Mutations at a nanobody interface with a DUF4398 domain

An isoleucine set among polar residues on one helix marks this site on a DUF4398 domain-containing protein from a Porphyromonadaceae bacterium, and every CDR loop of the starting nanobody reaches it. None of these binders has been made or assayed, so all structures and effects on binding are predictions.

Target: MKKMTGLSMVLAGYFLMISCGGIDSDAKKAAELTNQSIRQSVDLELEKSQKTYHKAQALIEKHKNTKTWNEFNRLYKMYRDQEKASPEP

Starting nanobody: QVQLAETGGGLVQPGGARTLSCAASESISNFNILGWYRQAPGKPRELVAEIVLGWLTLYGDSLKGRFTISRDNAANTVNLQMNNLAPEDTALYYCNAERYRGGRWYAYWGQGTQVTVSS

Co-folded model of the target and the binder:
Amino acid sequence: MKKMTGLSMVLAGYFLMISCGGIDSDAKKAAELTNQSIRQSVDLELEKSQKTYHKAQALIEKHKNTKTWNEFNRLYKMYRDQEKASPEP
Amino acid sequence: QVQLAETGGGLVQPGGARTLSCAASESISNFNILGWYRQAPGKPRELVAEIVLGWLTLYGDSLKGRFTISRDNAANTVNLQMNNLAPEDTALYYCNAERYRGGRWYAYWGQGTQVTVSS
Repeated sequence: MKKMTGLSMVLAGYFLMISCGGIDSDAKKAAELTNQSIRQSVDLELEKSQKTYHKAQALIEKHKNTKTWNEFNRLYKMYRDQEKASPEP
Repeated sequence: QVQLAETGGGLVQPGGARTLSCAASESISNFNILGWYRQAPGKPRELVAEIVLGWLTLYGDSLKGRFTISRDNAANTVNLQMNNLAPEDTALYYCNAERYRGGRWYAYWGQGTQVTVSS
């Protein structure tokens, strides 16, 4: 995520913080919630896991069937994959 | 070692239907995520559909309500029902399984099954 703001080097744009924040932040949060729900399931916190997953689904449904879906889905997958290890043979 | 094997690909006419099946070398209940992806030539691999923790989740604007993922515990398979196929659905379709274990995520992939839609 860029932190630059303004018009000069210290005035770099606001853009990524404001206009794209909805899609990017929603995708990041949905991905984090999905991974969290799985960790909760592995830890046998099943009711908590289900509630966490439903929160992720709400963010996903917000973008489904809208013009933002392709960008959301791409970002969501990217954030989902950030911590995953390669499979063991 | 986890092995995934896709079946059901082949040549199909526009408007047709096809079911892809993915058999796993161990119980599909051992995975937290089961999914289908596809990759057309020259394009990145994209999610078609996934089931997370036994819950159905469908992704992909290109699905247009035509594709359904399901699990068959008796057969130990994950299936993708594809209806009203069009040339843009031509791709190599991959089965995916993922699990979180020991603080780490693991992902497994099949070799893919080709679906070709042309008259």

Numbering is sequential along each chain, not by an antibody scheme. The isoleucine is target I38. Nearby, binder E50 and E98 form salt bridges with a basic patch comprising target K77, R80 and K84. Each variant is built on the best design so far, the incumbent, which changes only where stated.

Y59→V in CDR2, set against the incumbent, is predicted to be about equivalent. The tyrosine packs against target I60 and W69, whereas valine only grazes W69. This aromatic contact seems to contribute little.

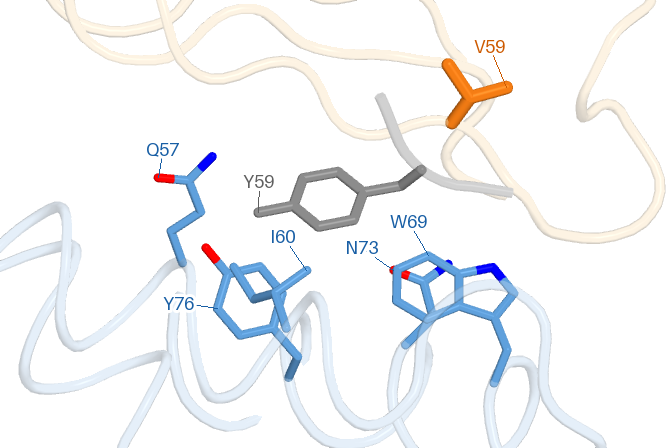
Y59→V near target I60 and W69, with the old side chain gray, the new one orange and target residues blue. Each close-up shows one of several predicted models, with close polar atoms joined by dashes; the text goes by what most predictions agree on, which may be fewer bonds.

Versus the incumbent, E50→W in CDR2 with A107→I in CDR3 is predicted to bind worse. E50 pairs with target R80, and A107 brushes target A85 and P87, but the variant cannot be placed reliably. Replacing a salt-bridging carboxylate with a bulky neutral ring is a plausible cause, although the mutations are not separated.

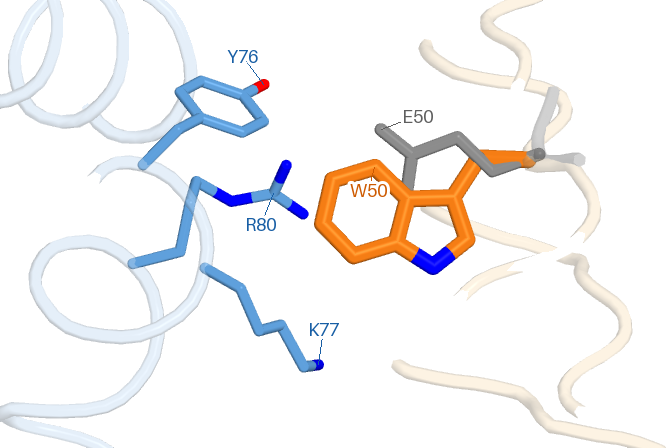
E50→W, laid onto the earlier design's pose, near target Y76, K77 and R80.

In the presence of Y100→F and W105→I, both in CDR3, modelled binding appears diminished. Y100 normally rests on target R39 and V42, while W105 spans target N35, I38, E83 and K84 and makes a backbone hydrogen bond to A85. No dependable pose emerges, so the loss could reflect the missing hydroxyl, the missing indole or both.

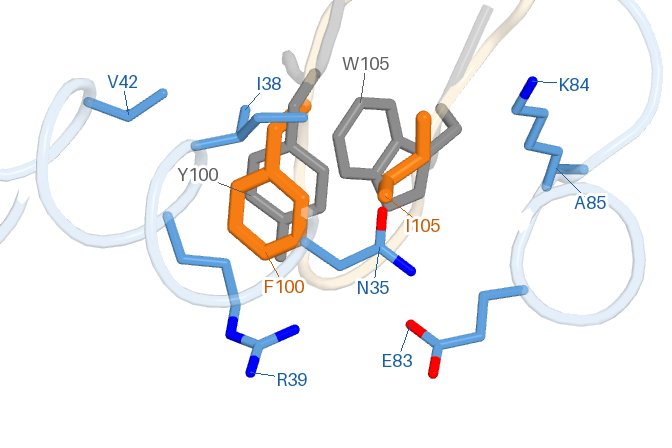
W105→I and Y100→F near target N35, I38, R39, V42, E83 and K84.

W55→R in CDR2 is predicted to be stronger than the incumbent, and replaces it. Tryptophan lies against target Q50 and Y53, and arginine keeps only Y53, a ring that can suit a flat, cationic guanidinium group. The pose also shifts: framework L47 takes over from binder Y37 in packing on target K77, and framework D61 leaves target W69 to hydrogen-bond with N73. The gain may therefore be partly indirect.

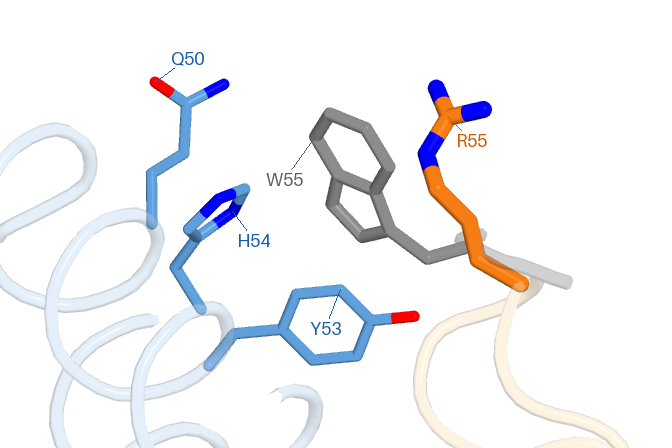
W55→R near target Q50, Y53 and H54.

Versus the incumbent, Y100→H with W105→F is expected to bind worse. Histidine keeps target R39 but loses V42, while phenylalanine preserves the tryptophan's contacts and adds target E83 and A85. The pose moves, undoing the new L47 and D61 contacts and parting binder V52 from target I38. The smaller rings may seat CDR3 differently, but neither can be singled out.

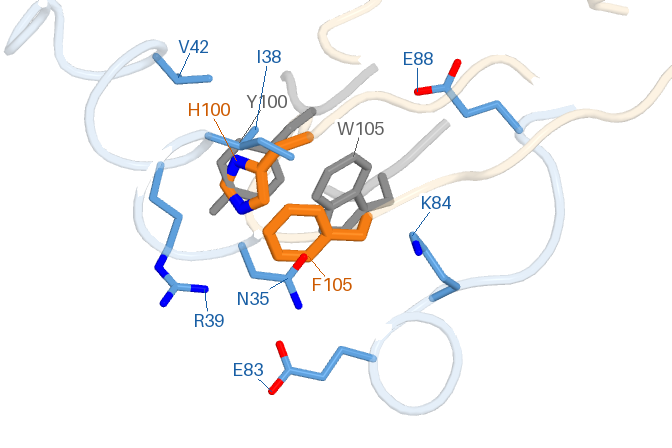
W105→F and Y100→H near target I38, R39, V42, E83 and K84.

With N32→H in CDR1, computed binding appears diminished. Histidine touches target I38 as asparagine does, yet binder V52 loses I38, and the L47 and D61 contacts again disappear. The ring may displace its neighbours.

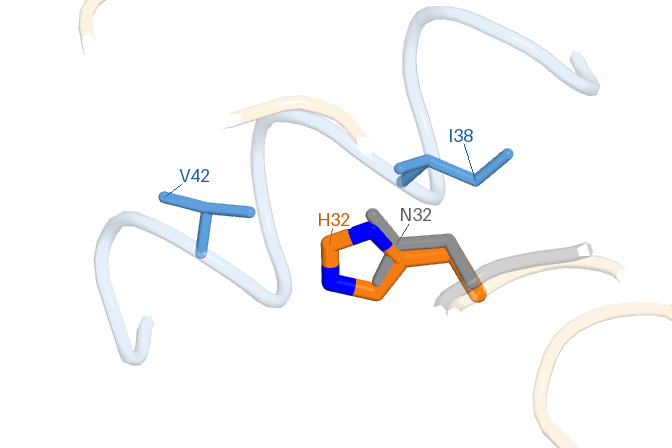
N32→H near target I38 and V42.

N32→Y is predicted to be weaker than the incumbent. Tyrosine extends the contact from target I38 to V42, but binder V52 again comes away from I38. Together, the substitutions at 32 suggest limited room for a ring.

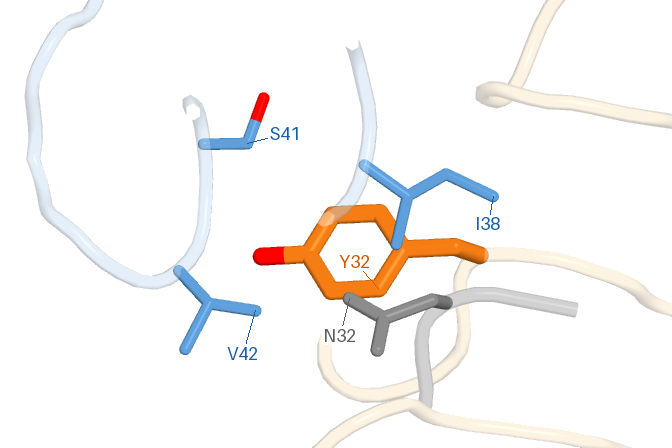
N32→Y near target I38, S41 and V42.

Versus the incumbent, G103→S with A107→I in CDR3 is predicted to bind better, and both mutations are carried forward. Serine, like glycine, only skims target E88. Isoleucine packs on target K84 where alanine has no stable contact, while binder W105 lets go of target N35. Covering the lysine's aliphatic stem could explain the gain, though an effect of serine on loop shape cannot be excluded.

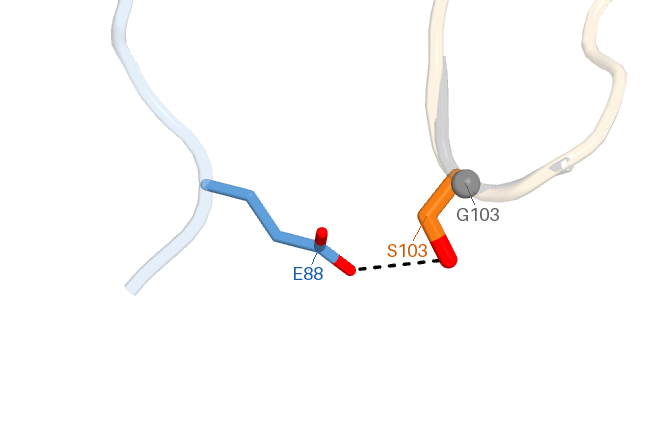
G103→S near target E88.

In the presence of R55→W and Y100→R, modelled binding appears greatly diminished. The restored tryptophan regains target Q50 and adds a backbone hydrogen bond to target Y53. R100 forms a salt bridge with target E83, but abandons V42 and brings positive charge close to R39. Binder I33 also loses target I38. The reversal at 55 and charge repulsion may both contribute.

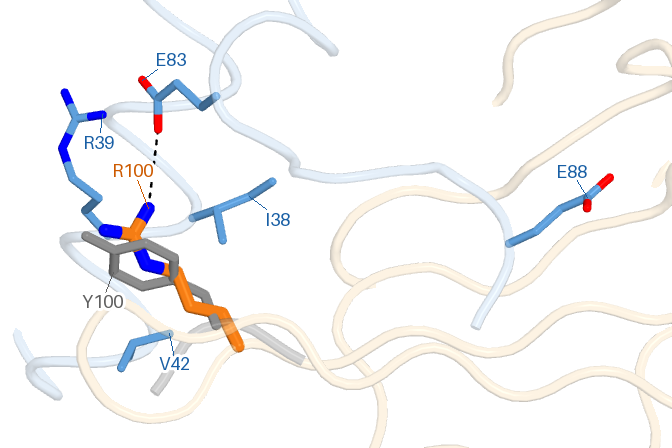
Y100→R near target R39, V42 and E83.

I33→T in CDR1 is computed to be weaker than the incumbent. Isoleucine packs on target I38, whereas the smaller, polar threonine scarcely reaches I38 or R80. Binder E98 gains a salt bridge to target R80 but also approaches the like-charged D81. The lost hydrophobic contact is the simplest explanation.

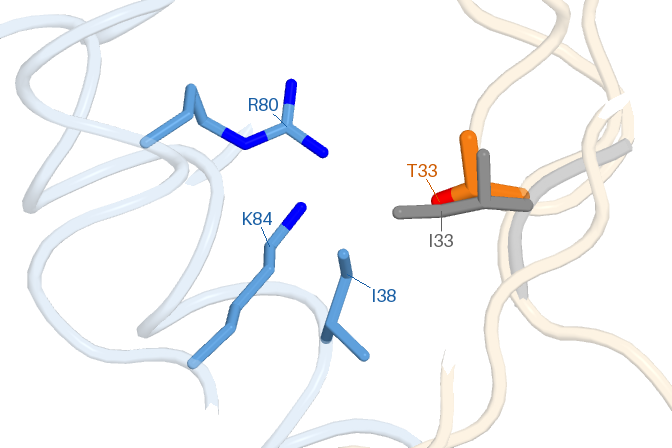
I33→T near target I38, R80 and K84.

Versus the incumbent, R55→H is expected to bind about equally well, and arginine stays. Both side chains lie on target Y53, suggesting that a small polar ring can serve here too.

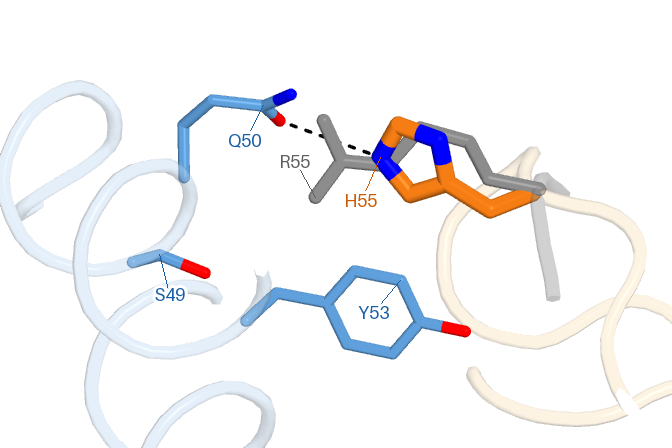
R55→H near target S49, Q50 and Y53.

With L53→F in CDR2, predicted binding appears diminished. Leucine sits on target S37 and I38. Phenylalanine keeps I38 but trades S37 for target S41 and Y53, and binder E98 moves near target D81. The rigid ring may fit this spot poorly despite its longer reach.

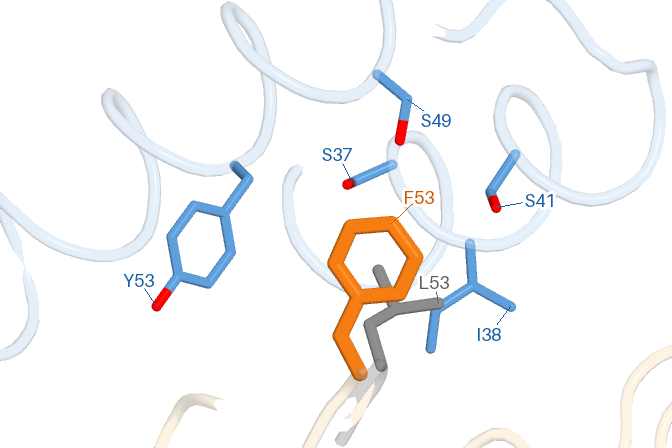
L53→F near target S37, I38, S41 and Y53.

L53→M is predicted to be stronger than the incumbent and is retained. Methionine touches the same target residues as leucine, S37 and I38, so the contacts do not explain the gain. Its flexible, unbranched chain may conform better to the helix.

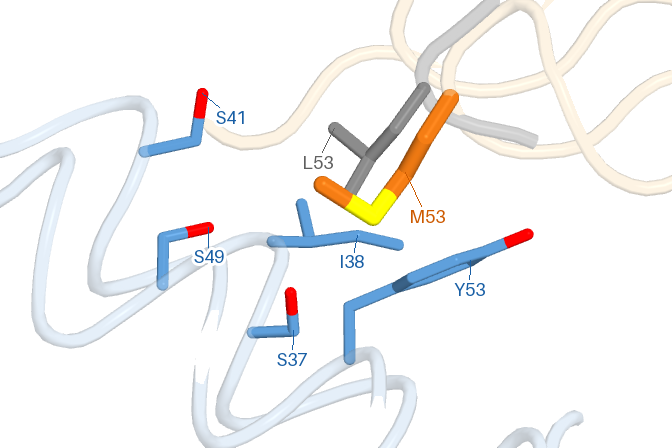
L53→M near target S37 and I38.

Versus the incumbent, V52→I in CDR2 is computed to bind better and is also retained. Valine by now only grazes target T34, I38 and R80, whereas isoleucine packs against R80, and binder W105 picks up target E83. The extra carbon probably fills space beside the arginine.

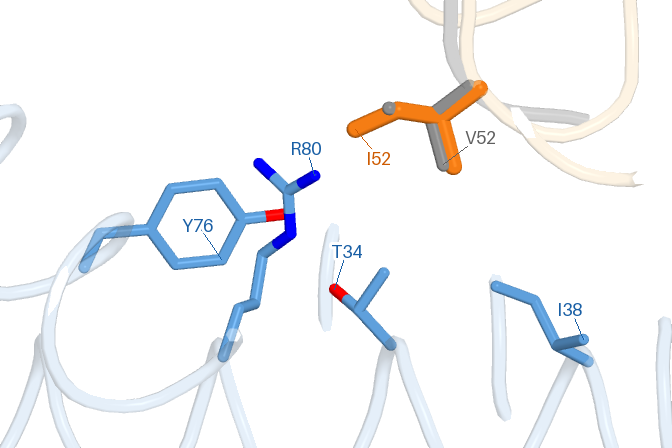
V52→I near target T34, I38 and R80.

In the presence of L56→Y in CDR2, modelled binding appears essentially unaffected, and leucine stays. Either residue packs on target Y53. Binder M53 gains target S41 and Y53, and binder I52 switches from target R80 to I38, but binder R55 and L58 lose target Y53 and W69, respectively. These exchanges seem to cancel.

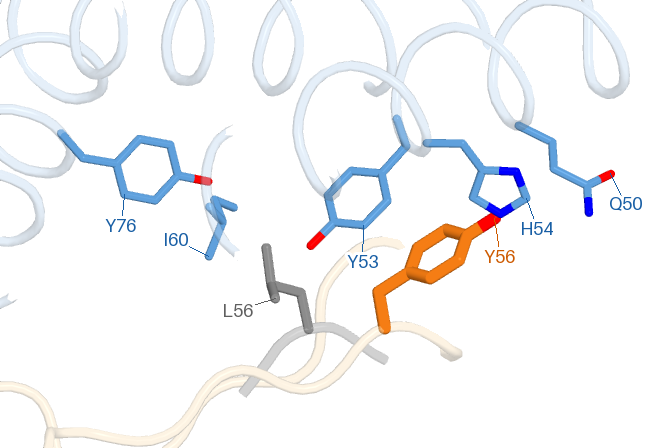
L56→Y near target Q50, Y53 and H54.

R55→Y is predicted to be much weaker than the incumbent. In this background, arginine both packs on target Y53 and hydrogen-bonds to target Q50, and tyrosine keeps only the packing. The lost bond may matter, and the results with tryptophan and histidine suggest that large aromatics suit this position less than more polar side chains.

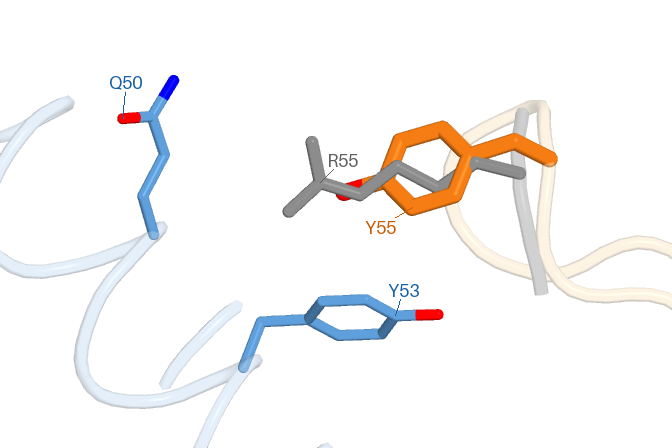
R55→Y near target Q50 and Y53.

The best design carries V52→I, L53→M, W55→R, G103→S and A107→I. It is predicted to bind far better than the starting nanobody, with a confidently modelled interface.

Final nanobody: QVQLAETGGGLVQPGGARTLSCAASESISNFNILGWYRQAPGKPRELVAEIIMGRLTLYGDSLKGRFTISRDNAANTVNLQMNNLAPEDTALYYCNAERYRGSRWYIYWGQGTQVTVSS

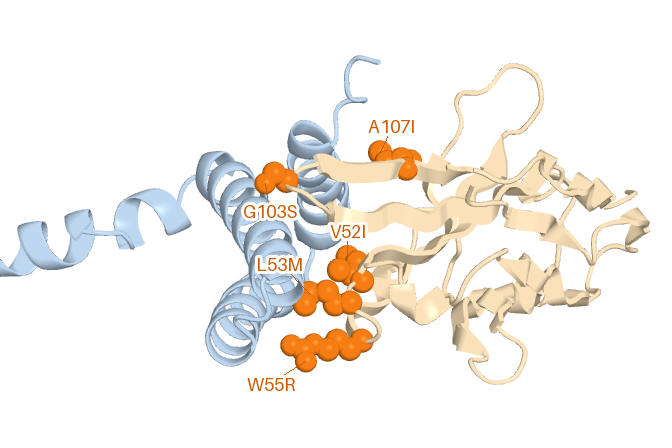
The final complex, with the target pale blue, the binder pale orange and side chains that differ from the start as orange spheres.

The predictions favor a close-fitting cover over target I38, with asparagine at binder position 32, isoleucine at 33 and flexible methionine at 53. Beside target Q50 and Y53, they favor arginine at binder position 55, with histidine comparable where tried. The basic patch appears to suit both charge pairing and aliphatic packing: binder E50 and I52 meet target R80, and binder E98 and I107 meet target K84, although I107 improves the design only in company with S103. Binder Y100 and W105 are best kept, since every variant altering them fares worse, albeit always with paired mutations. Binder positions 56 and 59 seem more tolerant. The predictions argue against rings at binder position 32, threonine at 33, phenylalanine at 53 and large aromatics at 55, and less certainly against replacing E50 or placing positive charge beside target R39.